Designing a nanobody against an EVE domain protein

The starting design is a 121-residue nanobody for which modelling finds no convincing way to sit on its target, an EVE domain-containing protein from Catenuloplanes. All structures here are computed, and each effect on binding is a model's judgement of the interface rather than a measurement.

Target sequence: MAHWLVQANVAAWRERADREVREWCVKRYRDRVTPGDDVVLWLTGGVGVVAVGRVTGVPYRWGDGSWHAPVEFSRRFFDAPVSRAELKGDPDFAGSAILRMPGAANPFPVTDREWQAIRKHDAART

Starting nanobody: QVQLVESGGGLVQAGGSLRLSCAASGFTVGKALNYWYRQAPGKEREWVAAIAGSDDTTRYADSVKGRFTISRDNAKNTVYLQMNSLKPEDTAVYYCNVLKRIGPGGLRQYWGQGTQVTVSA

Backbone model:
Amino acid sequence: MAHWLVQANVAAWRERADREVREWCVKRYRDRVTPGDDVVLWLTGGVGVVAVGRVTGVPYRWGDGSWHAPVEFSRRFFDAPVSRAELKGDPDFAGSAILRMPGAANPFPVTDREWQAIRKHDAART
Amino acid sequence: QVQLVESGGGLVQAGGSLRLSCAASGFTVGKALNYWYRQAPGKEREWVAAIAGSDDTTRYADSVKGRFTISRDNAKNTVYLQMNSLKPEDTAVYYCNVLKRIGPGGLRQYWGQGTQVTVSA
Repeated sequence: MAHWLVQANVAAWRERADREVREWCVKRYRDRVTPGDDVVLWLTGGVGVVAVGRVTGVPYRWGDGSWHAPVEFSRRFFDAPVSRAELKGDPDFAGSAILRMPGAANPFPVTDREWQAIRKHDAART
Repeated sequence: QVQLVESGGGLVQAGGSLRLSCAASGFTVGKALNYWYRQAPGKEREWVAAIAGSDDTTRYADSVKGRFTISRDNAKNTVYLQMNSLKPEDTAVYYCNVLKRIGPGGLRQYWGQGTQVTVSA
């Protein structure tokens, strides 16, 4: 099972009342993203992780050539993020792709060690 | 409104075959993302097969590759799962799942009620 991070800024991200599932561009990793993989939502602007979810379908190609995968975020905590500052200060996360190359395209691979760091900080808040 | 109705499940001996159907009403399957999932008792729901995208690309979970075939009949608004060389571990409730794009970054999800498949040794 792989772990992924998808980033958005606040202006680009909206939760719509009629939306049940989001899709995300995964072109760079379209051959590796698999249903059941873990995903976190990262908001830019110093926020950090605001939701945890899973890939719910195989990547698919739209008519415009883009590659997408469906993701459902089952745990959302936009008012109480696992902050970028907390994760940057954690040696198990500090070398992560999102911190090293924030300008790269979605999705970002997350190592098992980085994933456990996110889960550790998530659990400590409750 | 939108409904998905699975049929074709049942009891079959190992090595046998079944063909599941998912009949859709209230929308057109030809432009949607069509999946089969299954859930064995006490286990998480798992993805089995997909037929998706504008090119009808098919994908399969490793556990069913070479044995199962997903297909779509747009004239009948129906998605099929042909299951061959069935094994006891294929025993599960099989669910049809449809995702319809509703705008940039959004999909609407529909599930059927499921059809039981039981494979005896």

Residues are numbered sequentially along each chain, with no antibody numbering scheme. Every replacement is in the nanobody, and each design is built from and compared with the baseline, the best design so far.

How does asparagine in place of Leu33, in CDR1, change affinity for the target? It probably lowers it. A hydrophobic side chain becomes a polar one, but neither version settles on the target, so there are no contacts to explain the drop. Leu33 stays.

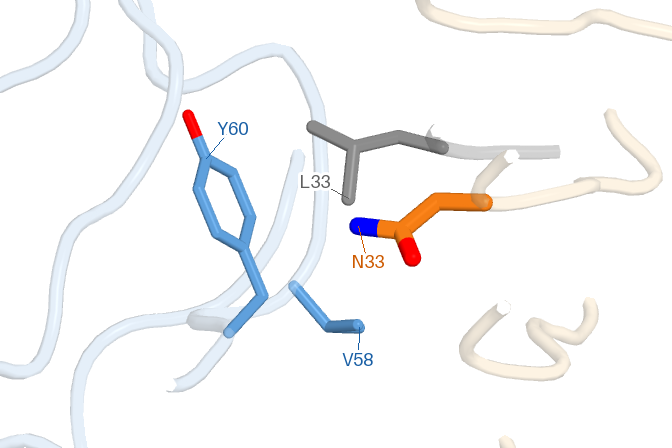
Asparagine in place of Leu33 near the target's Val58 and Tyr60, with the old side chain gray, the new one orange and target residues blue, as in all the close-ups. These views use one predicted model apiece and draw its polar contacts as dashes; a bond that most other predictions lack is treated as absent in the text.

What does histidine in place of Leu99, in CDR3, do to the bound state? It is predicted to stabilise it. The nanobody now takes a definite position, with His99 hydrogen bonding to the backbone and side chain of the target's Thr56 and resting against Thr56 and Pro70. A ring that offers polar partners, as leucine cannot, seems to suit this spot. This design becomes the baseline.

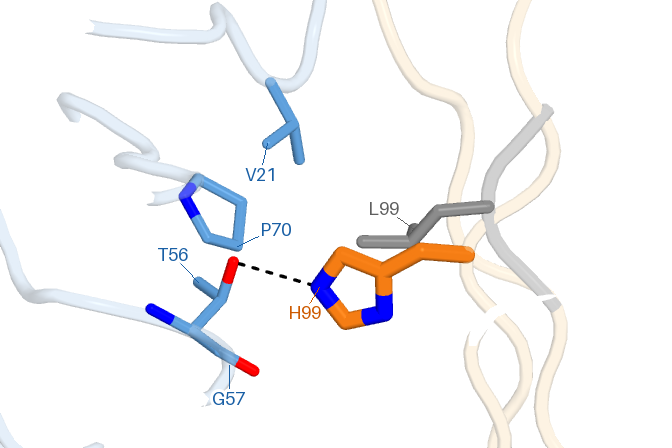
Histidine in place of Leu99, with the target's Val21, Thr56, Gly57 and Pro70.

If only designs that improve binding are worth making, does glutamine in place of Thr57, in CDR2, qualify? It does; predicted binding goes up. Threonine has no lasting contact, whereas the longer glutamine reaches the target's Arg61 and hydrogen bonds to its backbone. The nanobody's Ala52 also meets the target's Tyr60, and its Arg59 bonds to the backbone of the target's Pro59, while its Tyr35, Trp47 and Ala50 lose contacts. The gain may come from this wider shift. Gln57 is carried forward.

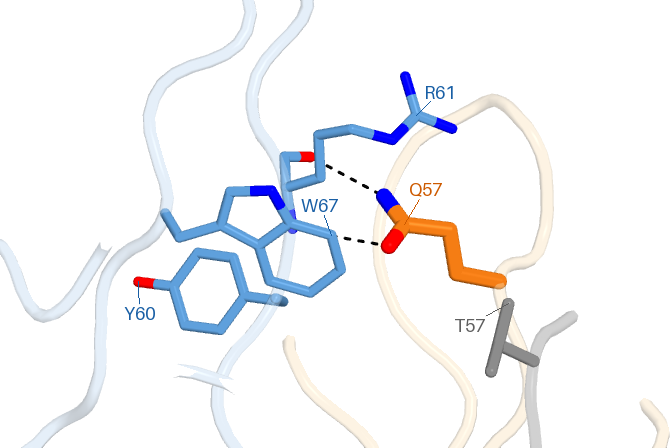
Glutamine in place of Thr57, with the target's Tyr60, Arg61 and Trp67.

How is affinity affected by tyrosine in place of Asp55 (CDR2) together with glutamate in place of Gly103 (CDR3)? It is probably about the same. Asp55 forms a salt bridge with the target's Arg61, while tyrosine only brushes Arg61, Trp62 and Gly63. Gly103 grazes the target's Arg19, and glutamate finds no regular partner. The salt bridge looks dispensable, unless the replacements offset each other. Neither is kept.

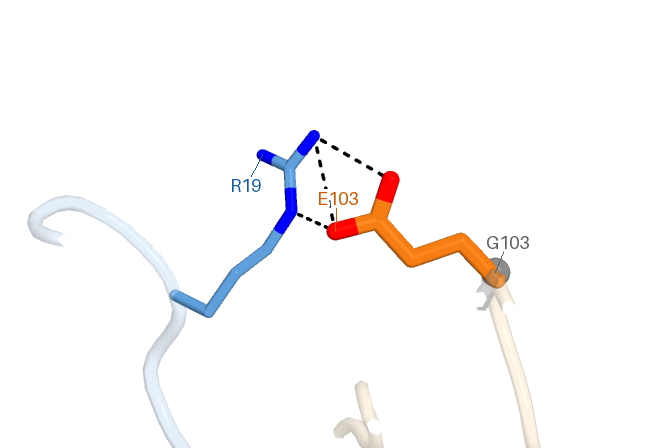
Glutamate in place of Gly103, with the target's Arg19.

How does the bound state respond to leucine in place of Gln57 with asparagine in place of Arg108 (CDR3)? The model has it destabilised. Leucine lies against the target's Trp67 instead of bonding to Arg61, and the nanobody's Ala52 and Arg59 lose their recently gained contacts. Asn108 gives up arginine's faint touch on the target's Glu20. A disturbed CDR2 is a plausible cause, but the two effects cannot be separated. The baseline stands.

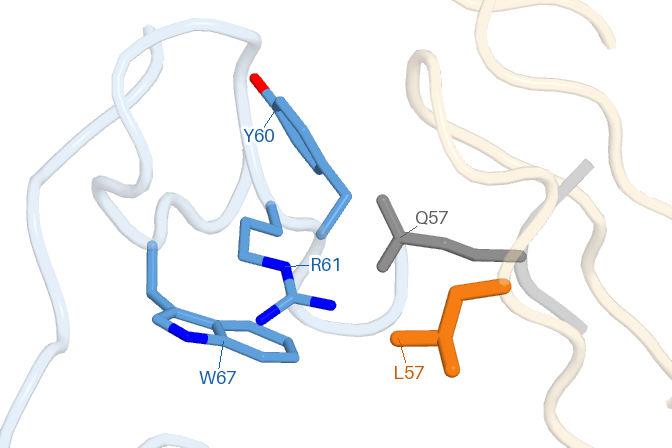
Leucine in place of Gln57, with the target's Tyr60, Arg61 and Trp67.

Would phenylalanine in place of Tyr35, in CDR1, earn a place among designs that improve binding? No; predicted binding falls sharply. Tyr35 sits against the target's Gly57, and with phenylalanine the nanobody has no reliable placement. Only a hydroxyl is removed. That group probably matters, since Tyr35 hydrogen bonds to the backbone of the target's Val58 in an earlier design, though not in this baseline. Tyr35 stays.

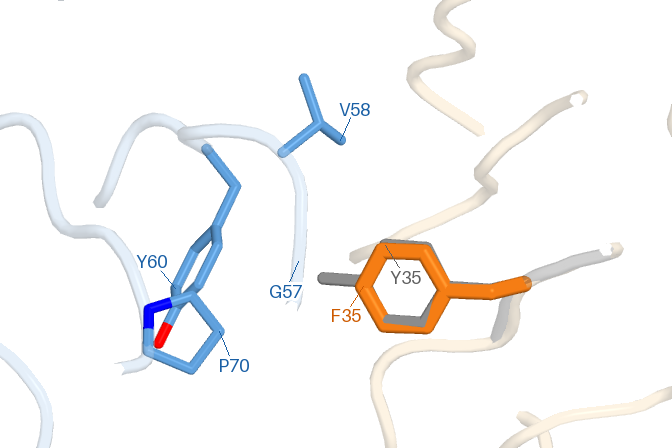
Phenylalanine in place of Tyr35, laid onto the baseline's pose, with the target's Gly57, Val58, Tyr60 and Pro70.

What happens to affinity with leucine in place of Gly106 and valine in place of Leu107, both in CDR3? It probably drops a long way. Gly106 only skims the target's Arg19 and Val21, but Leu107 makes a backbone-to-backbone hydrogen bond with Val21 and nestles against Val21, Glu23 and Pro70. With both replaced, no dependable pose remains. Position 107 has more to lose, though this pair alone cannot assign blame. Both are discarded.

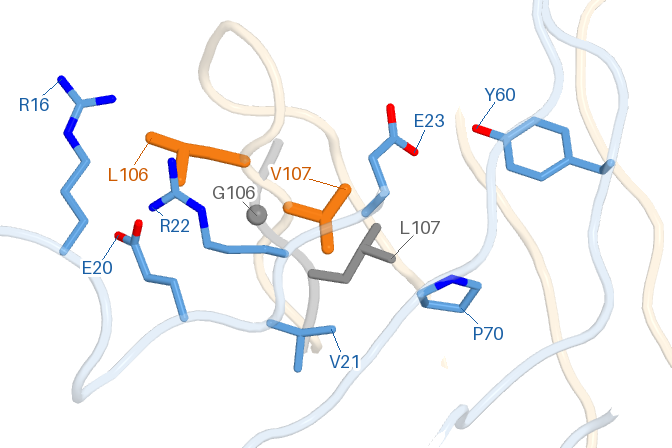
Leucine in place of Gly106 and valine in place of Leu107, with the target's Arg16, Glu20, Val21, Arg22, Glu23, Tyr60 and Pro70.

What is the impact on the bound state of glutamate in place of Gln57 with tyrosine in place of Gly105 (CDR3)? It is predicted to be less stable. Tyr105 keeps glycine's main-chain hydrogen bond with the target's Glu23. Glutamate, whose side chain cannot donate a hydrogen bond, leaves the target's Arg61 for Trp67, as leucine does. The nanobody's Ala50 regains the target's Val58. Either replacement could be responsible for the decline, and neither is kept.

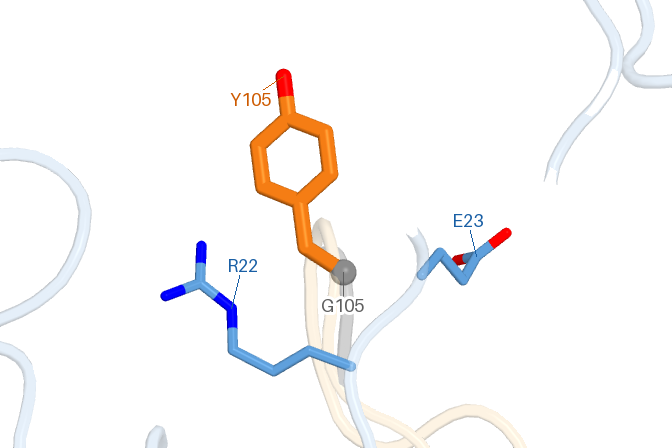
Tyrosine in place of Gly105, with the target's Arg22 and Glu23.

Is leucine in place of Arg59, in CDR2, worth making for tighter binding? It is not; computed binding is much weaker. Both side chains touch the target's Val58, but only arginine hydrogen bonds to the backbone of the target's Pro59. The nanobody's Gln57 also slips from the target's Arg61 to Trp67. Hydrophobic contact alone appears insufficient here, so Arg59 stays.

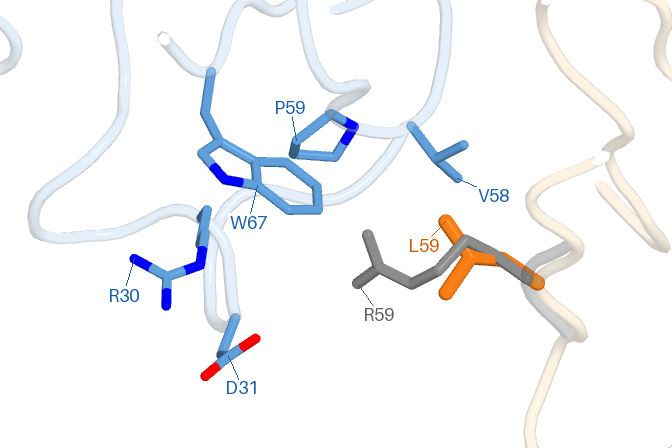
Leucine in place of Arg59, with the target's Arg30, Asp31, Val58, Pro59 and Trp67.

How does valine in place of Leu107, by itself, change affinity? It probably lowers it greatly. The nanobody again has no settled position, so this replacement is enough to account for the earlier pair's result. Valine is shorter and branches close to the backbone, and it may be unable to match leucine's reach across the target's Val21, Glu23 and Pro70. Leu107 stays.

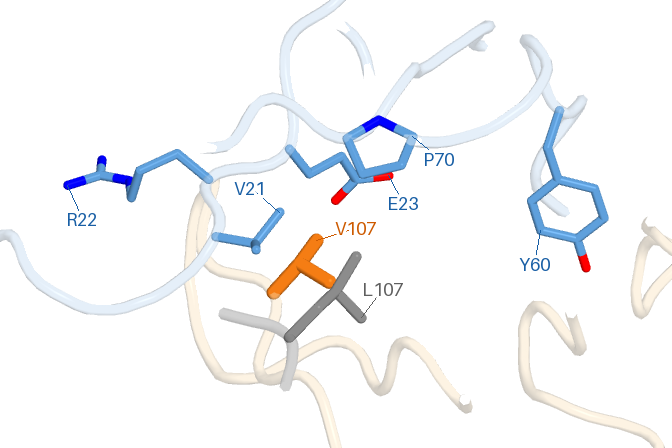
Valine in place of Leu107, with the target's Val21, Arg22, Glu23, Tyr60 and Pro70.

How does the bound state fare with lysine in place of Gly30 (CDR1) and valine in place of Ala52 (CDR2)? In the model it is stabilised. Position 30 has no consistent contact either way. Valine extends alanine's contact with the target's Tyr60 to include Val58, plausibly filling out a hydrophobic patch. The nanobody's Ala50 and Ile102 pick up the target's Val58 and Glu20 respectively, while its Gln57 lies less closely against the target's Arg61. The credit belongs to the pair, and both enter the baseline.

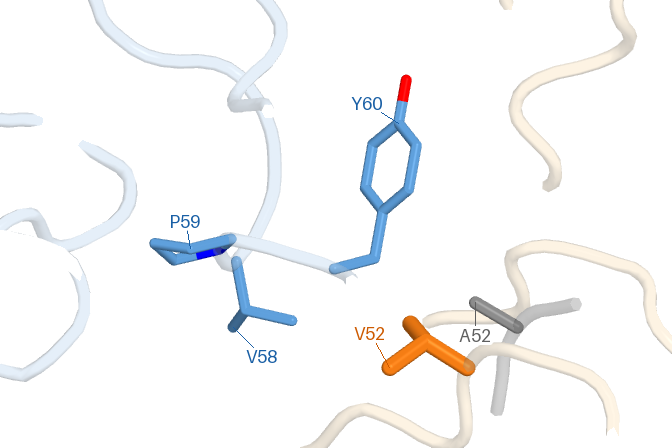
Valine in place of Ala52, with the target's Val58, Pro59 and Tyr60.

Does aspartate in place of Ser54, in CDR2, qualify as an improvement? It does not; predicted binding is flat. Serine has no stable partner, and aspartate adds a hydrogen bond to the backbone of the target's Gly63, but the nanobody's Ile102 loses the target's Glu20. The new bond may be worth little more than the bonds to water it displaces. Ser54 stays.

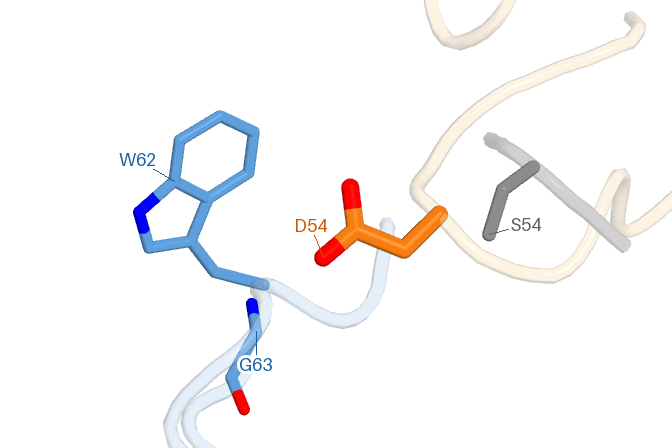
Aspartate in place of Ser54, with the target's Trp62 and Gly63.

Which way does phenylalanine in place of Gly106 move affinity? Probably up. Glycine hardly reaches the target's Val21, whereas the ring lies against the target's Arg16 and Arg22, and the nanobody's Gln57 closes on the target's Arg61 again. Arginine's long side chain offers considerable surface, which a bulky hydrophobic group can plausibly cover. This design becomes the baseline.

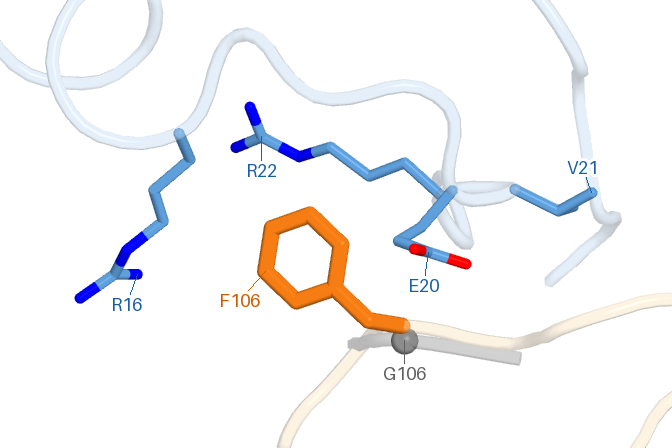
Phenylalanine in place of Gly106, with the target's Arg16, Glu20, Val21 and Arg22.

What do glutamine in place of Gly105 and leucine in place of Phe106 do to the bound state? Together they are predicted to stabilise it. Gln105 preserves the main-chain bond with the target's Glu23, and Leu106 keeps the target's Arg22 while letting go of Arg16. The contacts do not explain the gain, though they suggest position 106 needs no aromatic ring. Both replacements are carried forward.

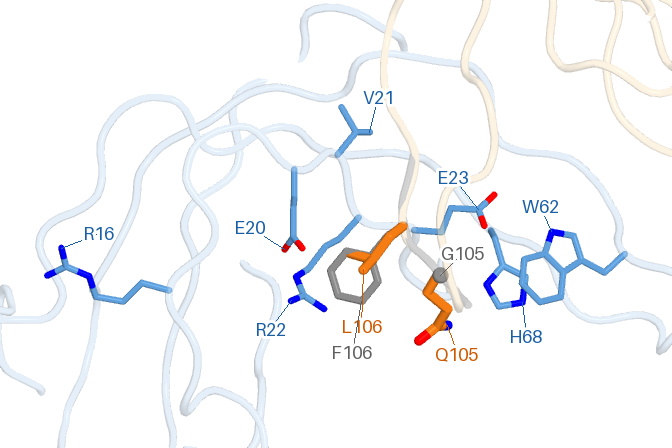
Glutamine in place of Gly105 and leucine in place of Phe106, with the target's Arg16, Glu20, Val21, Arg22, Glu23, Trp62 and His68.

With better binding as the requirement, does tryptophan in place of His99 make the cut? No; modelled binding falls steeply. Tryptophan covers the target's Val21, Thr56 and Pro70 but loses histidine's hydrogen bonds to Thr56. The nanobody's Leu107 and Gln109 come off Val21 and its Trp47 leaves the target's Thr34, although its Arg101 and Leu107 find other contacts. As with the original leucine, bulk seems a poor substitute for those bonds. His99 stays.

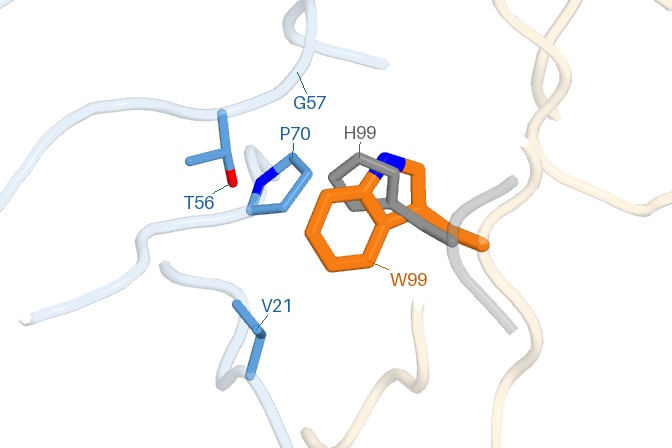
Tryptophan in place of His99, with the target's Val21, Thr56, Gly57 and Pro70.

How does aspartate in place of Gln57 change affinity? It probably leaves it about the same. Glutamine touches the target's Tyr60 and Arg61 and bonds to the Arg61 backbone, while the shorter aspartate holds no contact. The nanobody's Leu106 gains the target's Arg16. Glutamine's bond therefore looks inessential in this baseline, but with nothing gained, Gln57 stays.

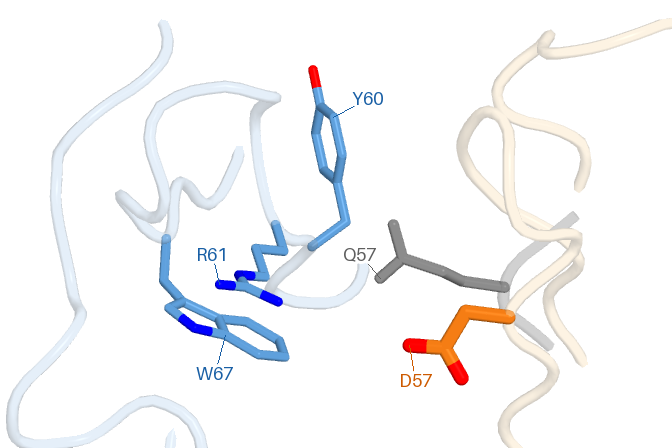
Aspartate in place of Gln57, with the target's Tyr60, Arg61 and Trp67.

How would you describe the effect of tryptophan in place of Tyr35 on the bound state? It is predicted to be strongly destabilised. Tyr35 here touches the target's Gly57 and Val58 and bonds to the Val58 backbone. Tryptophan spreads onto the target's Tyr60 and Pro70 but lacks that bond. The nanobody's Arg101 gains the target's Trp62, while its Trp47 loses Thr34 and its Ala50 and Val52 lose Val58. The larger ring may crowd its neighbours and, like phenylalanine, it has no hydroxyl. Tyr35 stays.

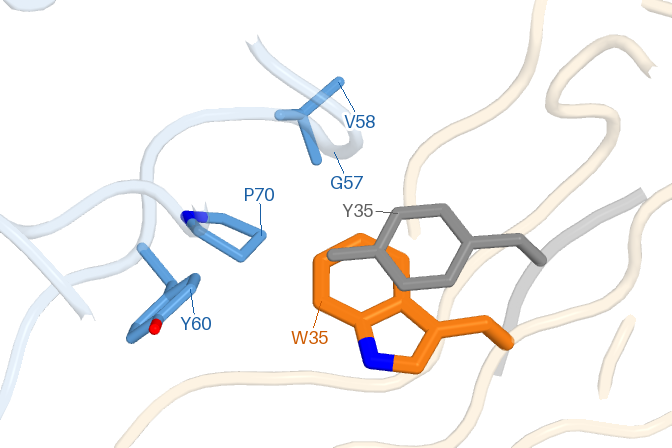
Tryptophan in place of Tyr35, with the target's Gly57, Val58, Tyr60 and Pro70.

The best design overall carries Lys30, Val52, Gln57, His99, Gln105 and Leu106. It is predicted to bind far better than the start, with a confidently modelled interface.

Final nanobody: QVQLVESGGGLVQAGGSLRLSCAASGFTVKKALNYWYRQAPGKEREWVAAIVGSDDQTRYADSVKGRFTISRDNAKNTVYLQMNSLKPEDTAVYYCNVHKRIGPQLLRQYWGQGTQVTVSA

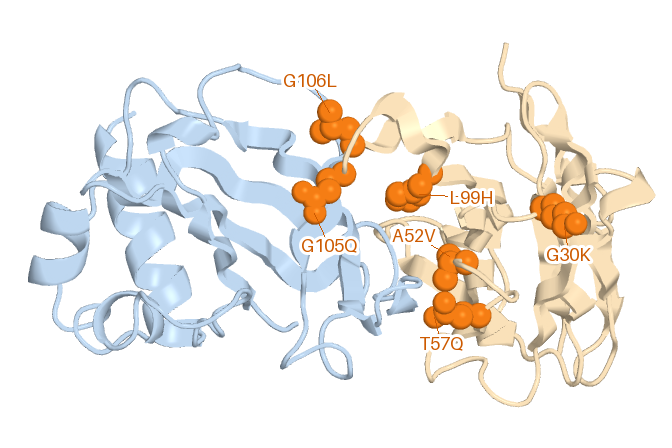
The whole final complex, with the target pale blue, the nanobody pale orange and the side chains that differ from the start as orange spheres.

The predictions favor a binder that grips the target from Thr56 to Tyr60 with well-placed hydrogen bonds. On the nanobody, that means histidine at 99, tyrosine at 35 and arginine at 59, bonding to the target's Thr56, Val58 and Pro59 respectively. Around these, the nanobody's Leu33, Trp47, Ala50 and Val52 supply hydrophobic cover for the target's Val58 and Tyr60.

They also favor a CDR3 laid along the target's strand from Val21 to Glu23, with backbone bonds from positions 105 and 107, leucine at 107 and a sizeable hydrophobic side chain at 106 against the target's Arg22. Further support, never tested by replacement, comes from the nanobody's Tyr37, Glu44, Arg101 and Gln109, which make polar contacts with the target's Thr56, Arg54, Glu23 and Glu72 respectively. Nanobody positions 54, 55 and 103 look more forgiving, and 57 accepts glutamine or aspartate.

The predictions argue against shortening Leu107 to valine, making Leu33 polar, or trading the hydrogen bonds at 35, 59 and 99 for hydrophobic bulk, even when the larger side chain touches more of the target.